Designing a nanobody against Pedobacter MoaD

The target is MoaD from Pedobacter, a member of a family of small sulfur carriers in molybdenum cofactor synthesis. Its binding site spans several strands and neighboring loops, mixing nonpolar patches with polar and acidic residues.

Target sequence: MKVEILLFGRLTEILGSTHLLLEGLADTNAVCCHLEEQFPDLKQVKYKVAVDQLIIHGNKRLTDGMTVALMPPFSGG

Starting nanobody: QLQLVESGGGLVQAGGSMRLSCAASRNADIIDVGWHRQAPGKQRELVAKIVLGRPSYADSVKGRFTISRDNTKNTVYLQMNSLKVEDTAVYYCAALYYDDAQFYWGQGTQVTVSS

Predicted starting complex, target first:
């Protein structure tokens, strides 16, 4: 099972990429935990999570081919 | 603000074809675009998307629907062929705008497939 991760703003600087392809992660909590373990600076950002263009609240199960976007807070100008 | 406007919906006979359009109100760096649909009594479902230039489709429409994008017109299309009654739904386009990292949704366009 593969999911595409889209990254924006300062998250691209923290993770070193604009996108990632991850495998074997069953839900959005697992994605976030996995990334925060690999990139500890990510824990300093209060980002929102979206799955296939829908903002989620809480934990959402993932299926193959879904897209997860991590969106930092809008800071303006 | 960015606005997405769907058009092209309507009534079509089963087996027929229809093309939906989703126009953005201004030039925008849009990275993730998609079409969703919601039939009466059902959950909204993703139908097709383009992410980082790669199209993909829900199994229920694979081989029948084609998503495409014309960046010069800031427009996304959904070509729907071999339509079935079960394709009847309100179709919504959605886009992720890079500049503000926000998702934008259209108001939807009705597609009704008659037998």
């Amino acid at each position: 099972m593969k999911v595409e991760i889209l990254l924006f703003g300062r998250l691209t600087e923290i993770l070193g990429s604009t996108h990632l392809l991850l495998e074997g992660l069953a839900d959005t909590n697992a994605v976030c935990c996995h990334l925060e373990e690999q990139f500890p600076d990510l824990k300093q950002v209060k980002y929102k999570v979206a799955v296939d263009q829908l903002i989620i609240h809480g934990n959402k199960r993932l299926t193959d081919g879904m897209t997860v976007a991590l969106m930092p807070p809008f800071s303006g100008g | 603000q960015l606005q997405l406007v769907e058009s092209g919906g309507g009534l079509v006979q089963a087996g027929g074809s229809m093309r939906l359009s989703c126009a953005a109100s201004r030039n925008a760096d849009i990275i993730d675009v998609g079409w969703h649909r919601q039939a009466p009594g059902k959950q909204r479902e993703l139908v097709a998307k383009i992410v980082l230039g790669r199209p993909s489709y829900a199994d229920s429409v694979k081989g029948r629907f084609t998503i495409s994008r014309d960046n010069t017109k800031n427009t996304v299309y959904l070509q729907m062929n071999s339509l079935k009654v079960e394709d009847t739904a309100v179709y919504y386009c959605a886009a992720l705008y890079y500049d503000d990292a926000q998702f934008y949704w259209g108001q939807g366009t009705q597609v009704t497939v008659s037998s």

Numbering runs sequentially along each chain, without an antibody scheme. All structures and binding effects here are computed, and none has been checked by experiment.

Initially, the binder's CDR1 loop meets target Leu6, Phe8 and Gln53, CDR2 forms salt bridges with target Glu4 and Asp52, and CDR3 covers a patch including target Phe8 and Met71. Each round alters the working design, meaning the best so far.

Round 1. Glycine 34 to valine and aspartate 100 to glycine: good or bad for binding? Prediction: bad; modeled binding drops, and the starting design stays. Binder Gly34 and Asp100 only graze target Gln53 and Phe74, respectively. The variant cannot be placed reliably, so contacts do not explain the loss.

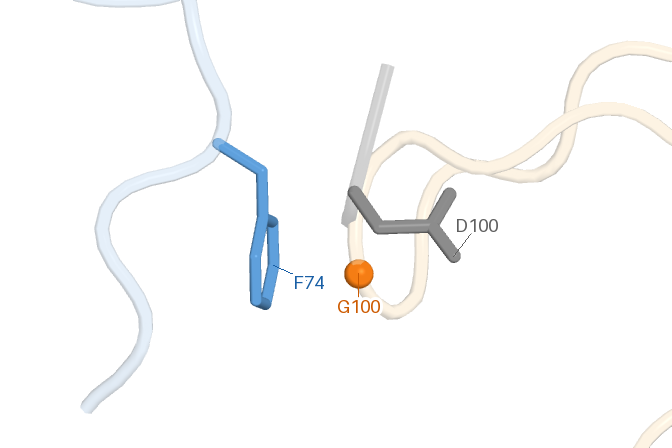
Aspartate 100 to glycine near target Phe74, overlaid on the earlier pose, with the old side chain gray, the new orange and target residues blue. Here and below, any dashes link polar atoms that lie close in one sampled model; the discussion ignores those that don't recur across predictions.

Round 2. Do isoleucine 31 to leucine and aspartate 32 to methionine improve binding? Prediction: yes, computed binding improves, and both replacements carry forward. Binder Leu31 keeps target Phe8 and adds Leu6. Binder Met32 gives up aspartate's hydrogen bond to target Gln53 but lies against Asp52 and Thr67 as well as Leu6 and Gln53. Broader packing and less negative charge near target Asp52 plausibly help. A backbone hydrogen bond to target Gln53 also shifts from binder Val33 to Ala94.

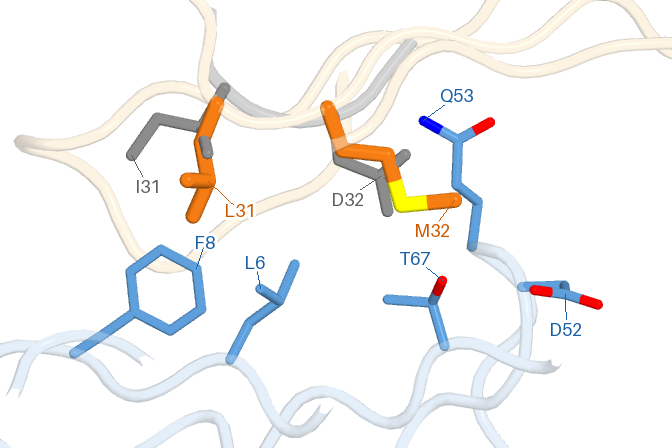
Isoleucine 31 to leucine and aspartate 32 to methionine, with target Leu6, Phe8, Asp52, Gln53 and Thr67.

Round 3. How does tyrosine 97 to phenylalanine with alanine 101 to glycine compare with the working design? Prediction: it falls short. Binder Tyr97 only brushes target Phe8, while binder Ala101 rests on target Phe8 and Met71. Losing alanine's methyl group may cost packing and loosen CDR3, although the variant's placement is uncertain.

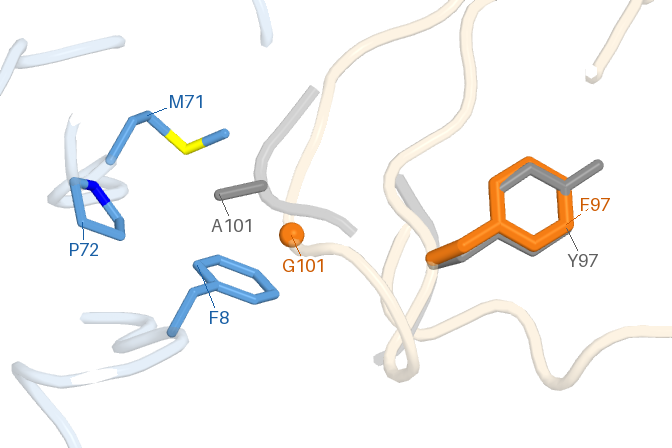
Tyrosine 97 to phenylalanine and alanine 101 to glycine, with target Phe8, Met71 and Pro72.

Round 4. Do methionine 32 to aspartate and aspartate 100 to glutamate raise affinity? Prediction: no, they lower it. Binder Asp32 merely skims target Leu6 and Gln53, surrendering methionine's broad packing, a likely cause. Binder Glu100 loses aspartate's faint contact with target Phe8 and Phe74.

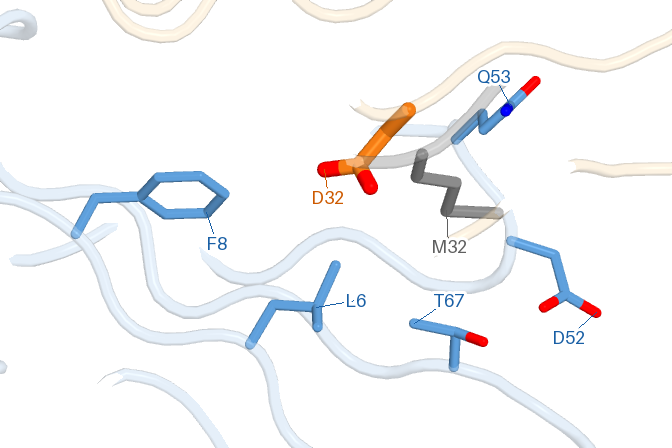
Methionine 32 to aspartate, with target Leu6, Phe8, Asp52, Gln53 and Thr67.

Round 5. What would you expect from methionine 32 to leucine and alanine 101 to valine? Prediction: probably much weaker binding. No dependable arrangement emerges. Branched leucine may not match methionine's reach across target Leu6, Asp52, Gln53 and Thr67, and valine may crowd target Phe8 and Met71.

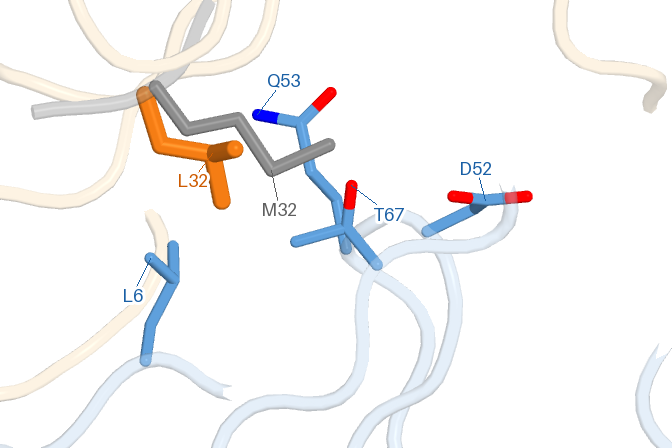
Methionine 32 to leucine, with target Leu6, Asp52, Gln53 and Thr67.

Round 6. Would glycine 34 to leucine and phenylalanine 103 to arginine compromise the binder's hold? Prediction: yes, severely. The new contacts are unresolved, but leucine adds bulk near target Gln53, and arginine puts a charge where binder Phe103 covers target Ala50, Gln53 and Met71. Either could be responsible.

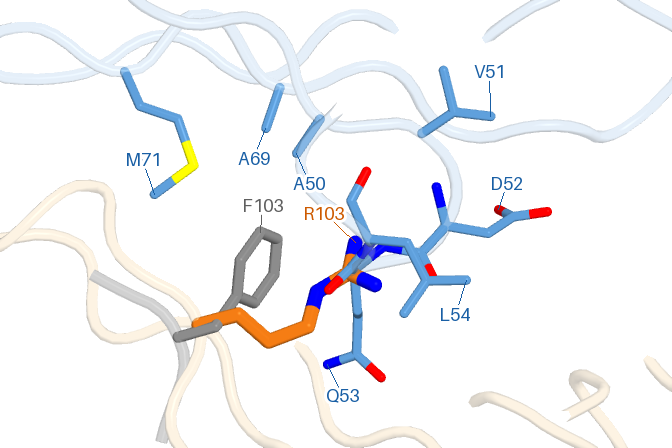
Phenylalanine 103 to arginine, overlaid on the earlier pose, near target Ala50, Gln53, Ala69 and Met71.

Round 7. Methionine 32 to asparagine and alanine 101 to glycine: good idea or bad? Prediction: bad; expected affinity drops sharply. The complex is poorly defined. Both replacements remove nonpolar surface, plausibly needed against target Leu6 and Thr67 in the first case and Phe8 and Met71 in the second.

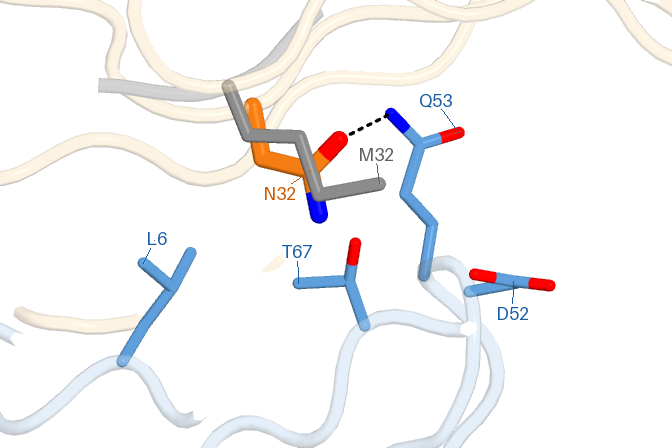
Methionine 32 to asparagine, with target Leu6, Asp52, Gln53 and Thr67.

Round 8. Does methionine 32 to leucine with tyrosine 97 to phenylalanine improve on the working design? Prediction: no, binding declines greatly. There is no trustworthy geometry to inspect. Binder Tyr97 scarcely reaches target Phe8, so losing binder Met32's packing seems the likelier cause, though neither replacement is tested alone.

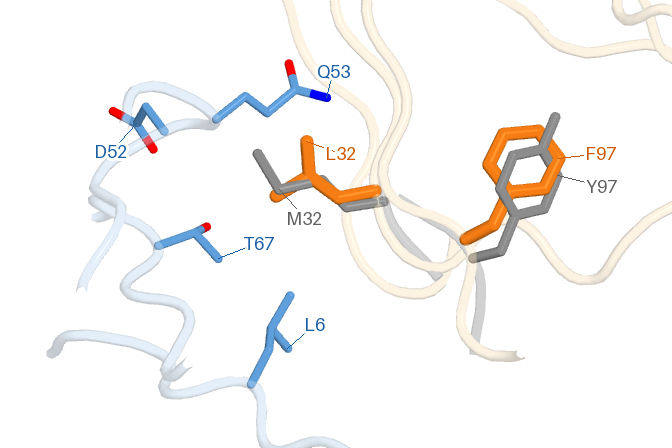
Methionine 32 to leucine and tyrosine 97 to phenylalanine, with target Leu6, Asp52, Gln53 and Thr67.

Round 9. How does tyrosine 98 to lysine with phenylalanine 103 to tryptophan compare in affinity? Prediction: it falls far short of the working design. Binder Tyr98 only grazes target Phe8. Tryptophan may be too large for phenylalanine's place against target Ala50, Gln53 and Met71, but the model is too uncertain to show this.

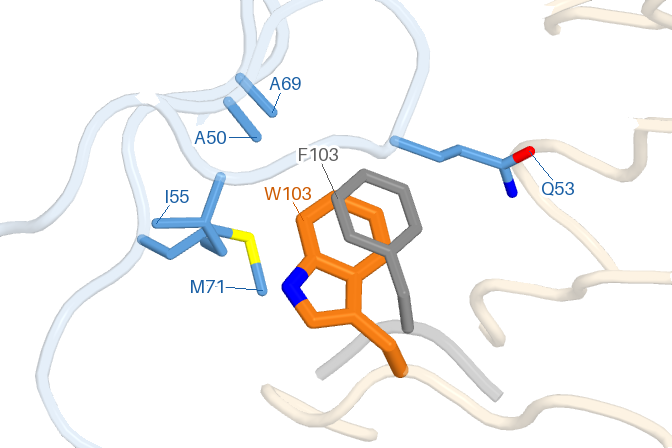
Phenylalanine 103 to tryptophan, with target Ala50, Gln53, Ile55, Ala69 and Met71.

Round 10. Do glycine 34 to lysine and leucine 52 to asparagine raise affinity? Prediction: no, they lower it substantially. The variant finds no convincing placement. Lysine may not fit beside target Gln53, while polar asparagine may forfeit binder Leu52's packing against target Glu4 and His19.

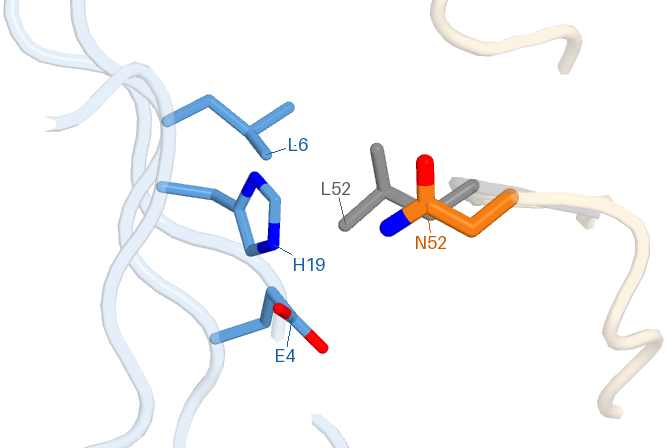
Leucine 52 to asparagine, overlaid on the earlier pose, with target Glu4, Leu6 and His19.

Round 11. What might tyrosine 98 to lysine and phenylalanine 103 to isoleucine do to binding? Prediction: probably strengthen it greatly, and both replacements join the working design. Binder Ile103 keeps target Gln53 and Met71 and trades Ala50 for Ile55. Binder Lys98, like tyrosine, only brushes target Phe8, and binder Leu31 loses target Leu6. This variant differs from round 9 only at position 103, so isoleucine clearly outdoes tryptophan, perhaps because a compact nonpolar side chain fits this patch better. Lysine's own contribution remains unknown.

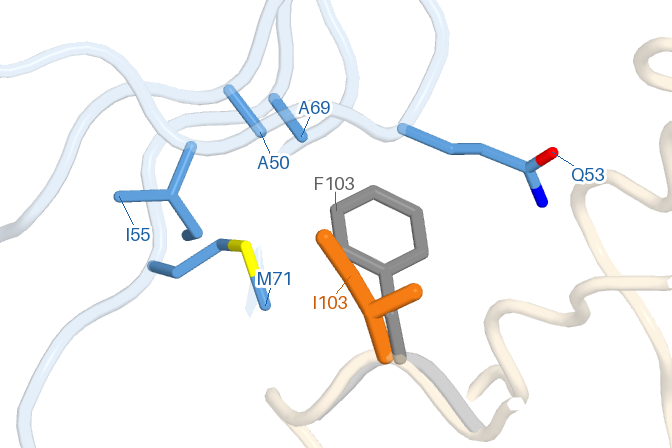
Phenylalanine 103 to isoleucine, with target Ala50, Gln53, Ile55, Ala69 and Met71.

Round 12. Would lysine 49 to threonine and leucine 52 to threonine compromise the hold? Prediction: yes, badly. Binder Lys49 forms a salt bridge with target Asp52 and hydrogen bonds to Thr67 and the Gly65 backbone. Short, neutral threonine probably cannot sustain these, and binder Leu52's contacts with target Glu4 and His19 are also at risk. The new arrangement is unclear.

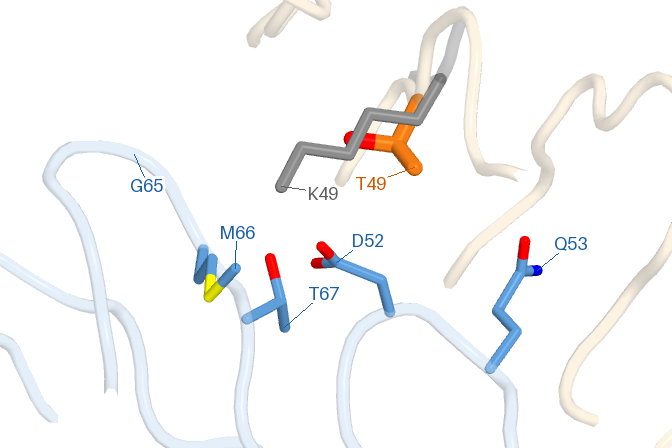
Lysine 49 to threonine, with target Asp52, Gln53, Gly65, Met66 and Thr67.

Round 13. Methionine 32 to valine and aspartate 100 to glycine: good or bad for binding? Prediction: bad; modeled affinity falls steeply. Binder Val32 retains target Gln53 but loses Leu6, Asp52 and Thr67, apparently lacking the reach. Binder Gly100 gives up aspartate's packing against target Phe74, and binder Ala101 slips off target Phe8 and Met71.

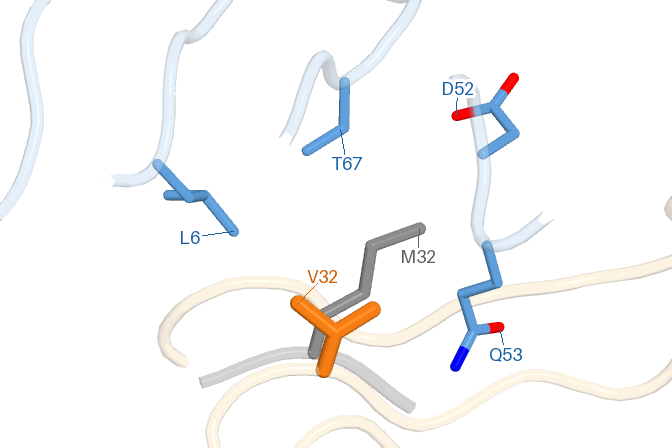
Methionine 32 to valine, with target Leu6, Asp52, Gln53 and Thr67.

Round 14. Do glutamine 102 to proline and isoleucine 103 to tyrosine improve binding? Prediction: no, it declines sharply. Binder Pro102 meets target Phe74, whereas glutamine only skims Met71, and binder Tyr103 exchanges target Ile55 for Ala50. Binder Ala101 loses target Phe8 and Met71, suggesting that rigid proline or the bulky ring displaces CDR3.

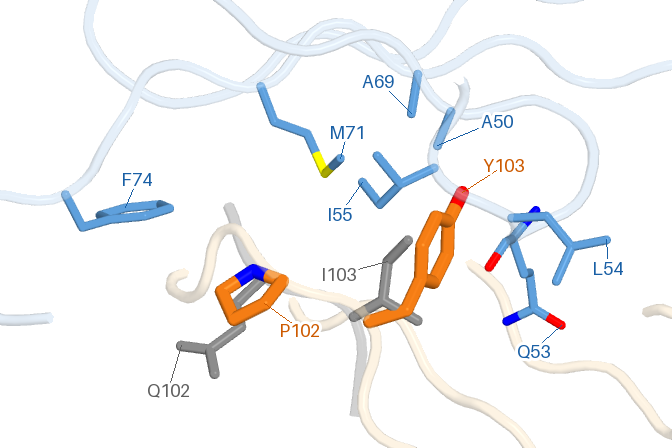
Glutamine 102 to proline and isoleucine 103 to tyrosine, with target Ala50, Gln53, Ile55, Met71 and Phe74.

Round 15. How does leucine 52 to tyrosine with glutamine 102 to tyrosine compare in affinity? Prediction: it closely matches the working design, which stays unchanged. Binder Tyr52 keeps target His19 and swaps Glu4 for Leu6. Binder Tyr102 leans on target Phe74 instead of grazing Met71. New contacts need not bring a net gain.

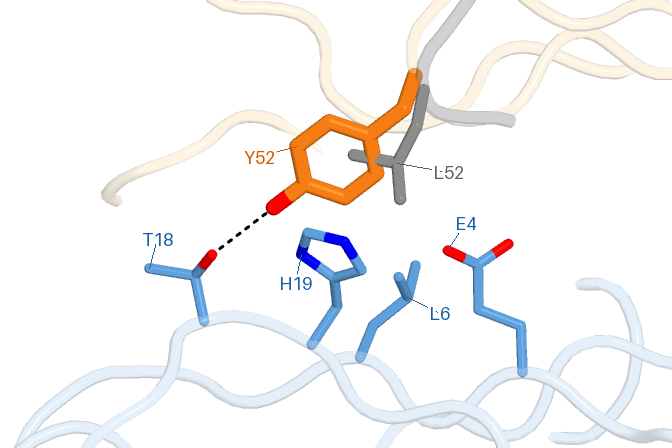
Leucine 52 to tyrosine, with target Glu4, Leu6, Thr18 and His19.

Round 16. Do valine 51 to proline and leucine 96 to isoleucine raise affinity? Prediction: no, they lower it greatly. Binder Pro51 retains little of valine's contact with target Thr67, while binder Ile96 keeps target Phe8 and adds Gln53. Binder Met32 loses target Leu6, and the salt bridge from binder Arg54 to target Glu4 disappears, possibly because proline reshapes CDR2.

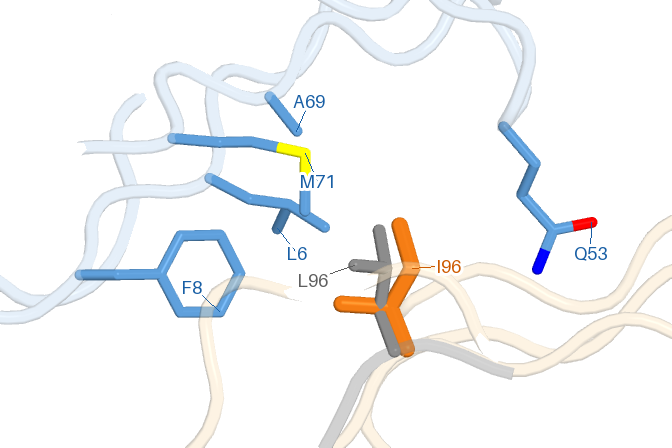
Leucine 96 to isoleucine, with target Leu6, Phe8, Gln53, Ala69 and Met71.

The best design comes from round 11 and carries Leu31, Met32, Lys98 and Ile103. It is predicted to bind far better than the start, with a confidently modeled interface.

Final nanobody: QLQLVESGGGLVQAGGSMRLSCAASRNADILMVGWHRQAPGKQRELVAKIVLGRPSYADSVKGRFTISRDNTKNTVYLQMNSLKVEDTAVYYCAALYKDDAQIYWGQGTQVTVSS

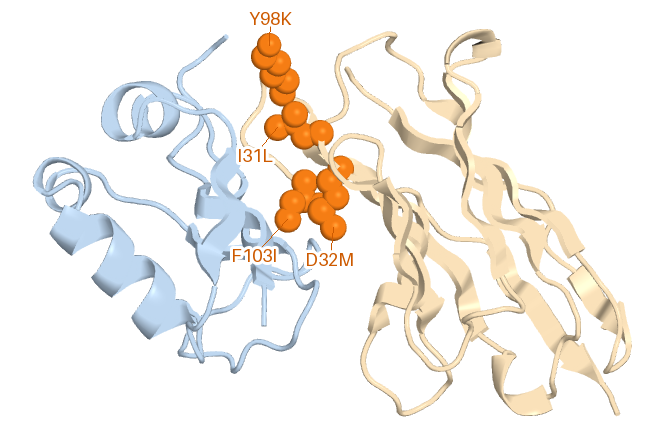
The final complex, with the target pale blue, the binder pale orange and side chains that differ from the start as orange spheres.

The predictions favor a binder that surrounds target Gln53 with hydrogen bonds and well-fitted nonpolar side chains. Binder His36 and the backbone at positions 32, 34 and 94 supply the bonds. Long, flexible methionine suits binder position 32, spanning target Leu6 to Thr67, and compact isoleucine suits 103, against target Ile55 and Met71. Nonpolar binder Leu31, Leu96 and Ala101 cover target Phe8, while positively charged binder Lys49 and Arg54 pair with target Asp52 and Glu4.

In the binder, the predictions tolerate tyrosines at 52 and 102 together. They disfavor shorter or branched side chains at 32, bulk at 34, threonine at 49, proline at 51, glycine at 100, glycine or valine at 101, and arginine or large aromatic rings at 103. Because the replacements come in pairs, most of these individual preferences remain inferences.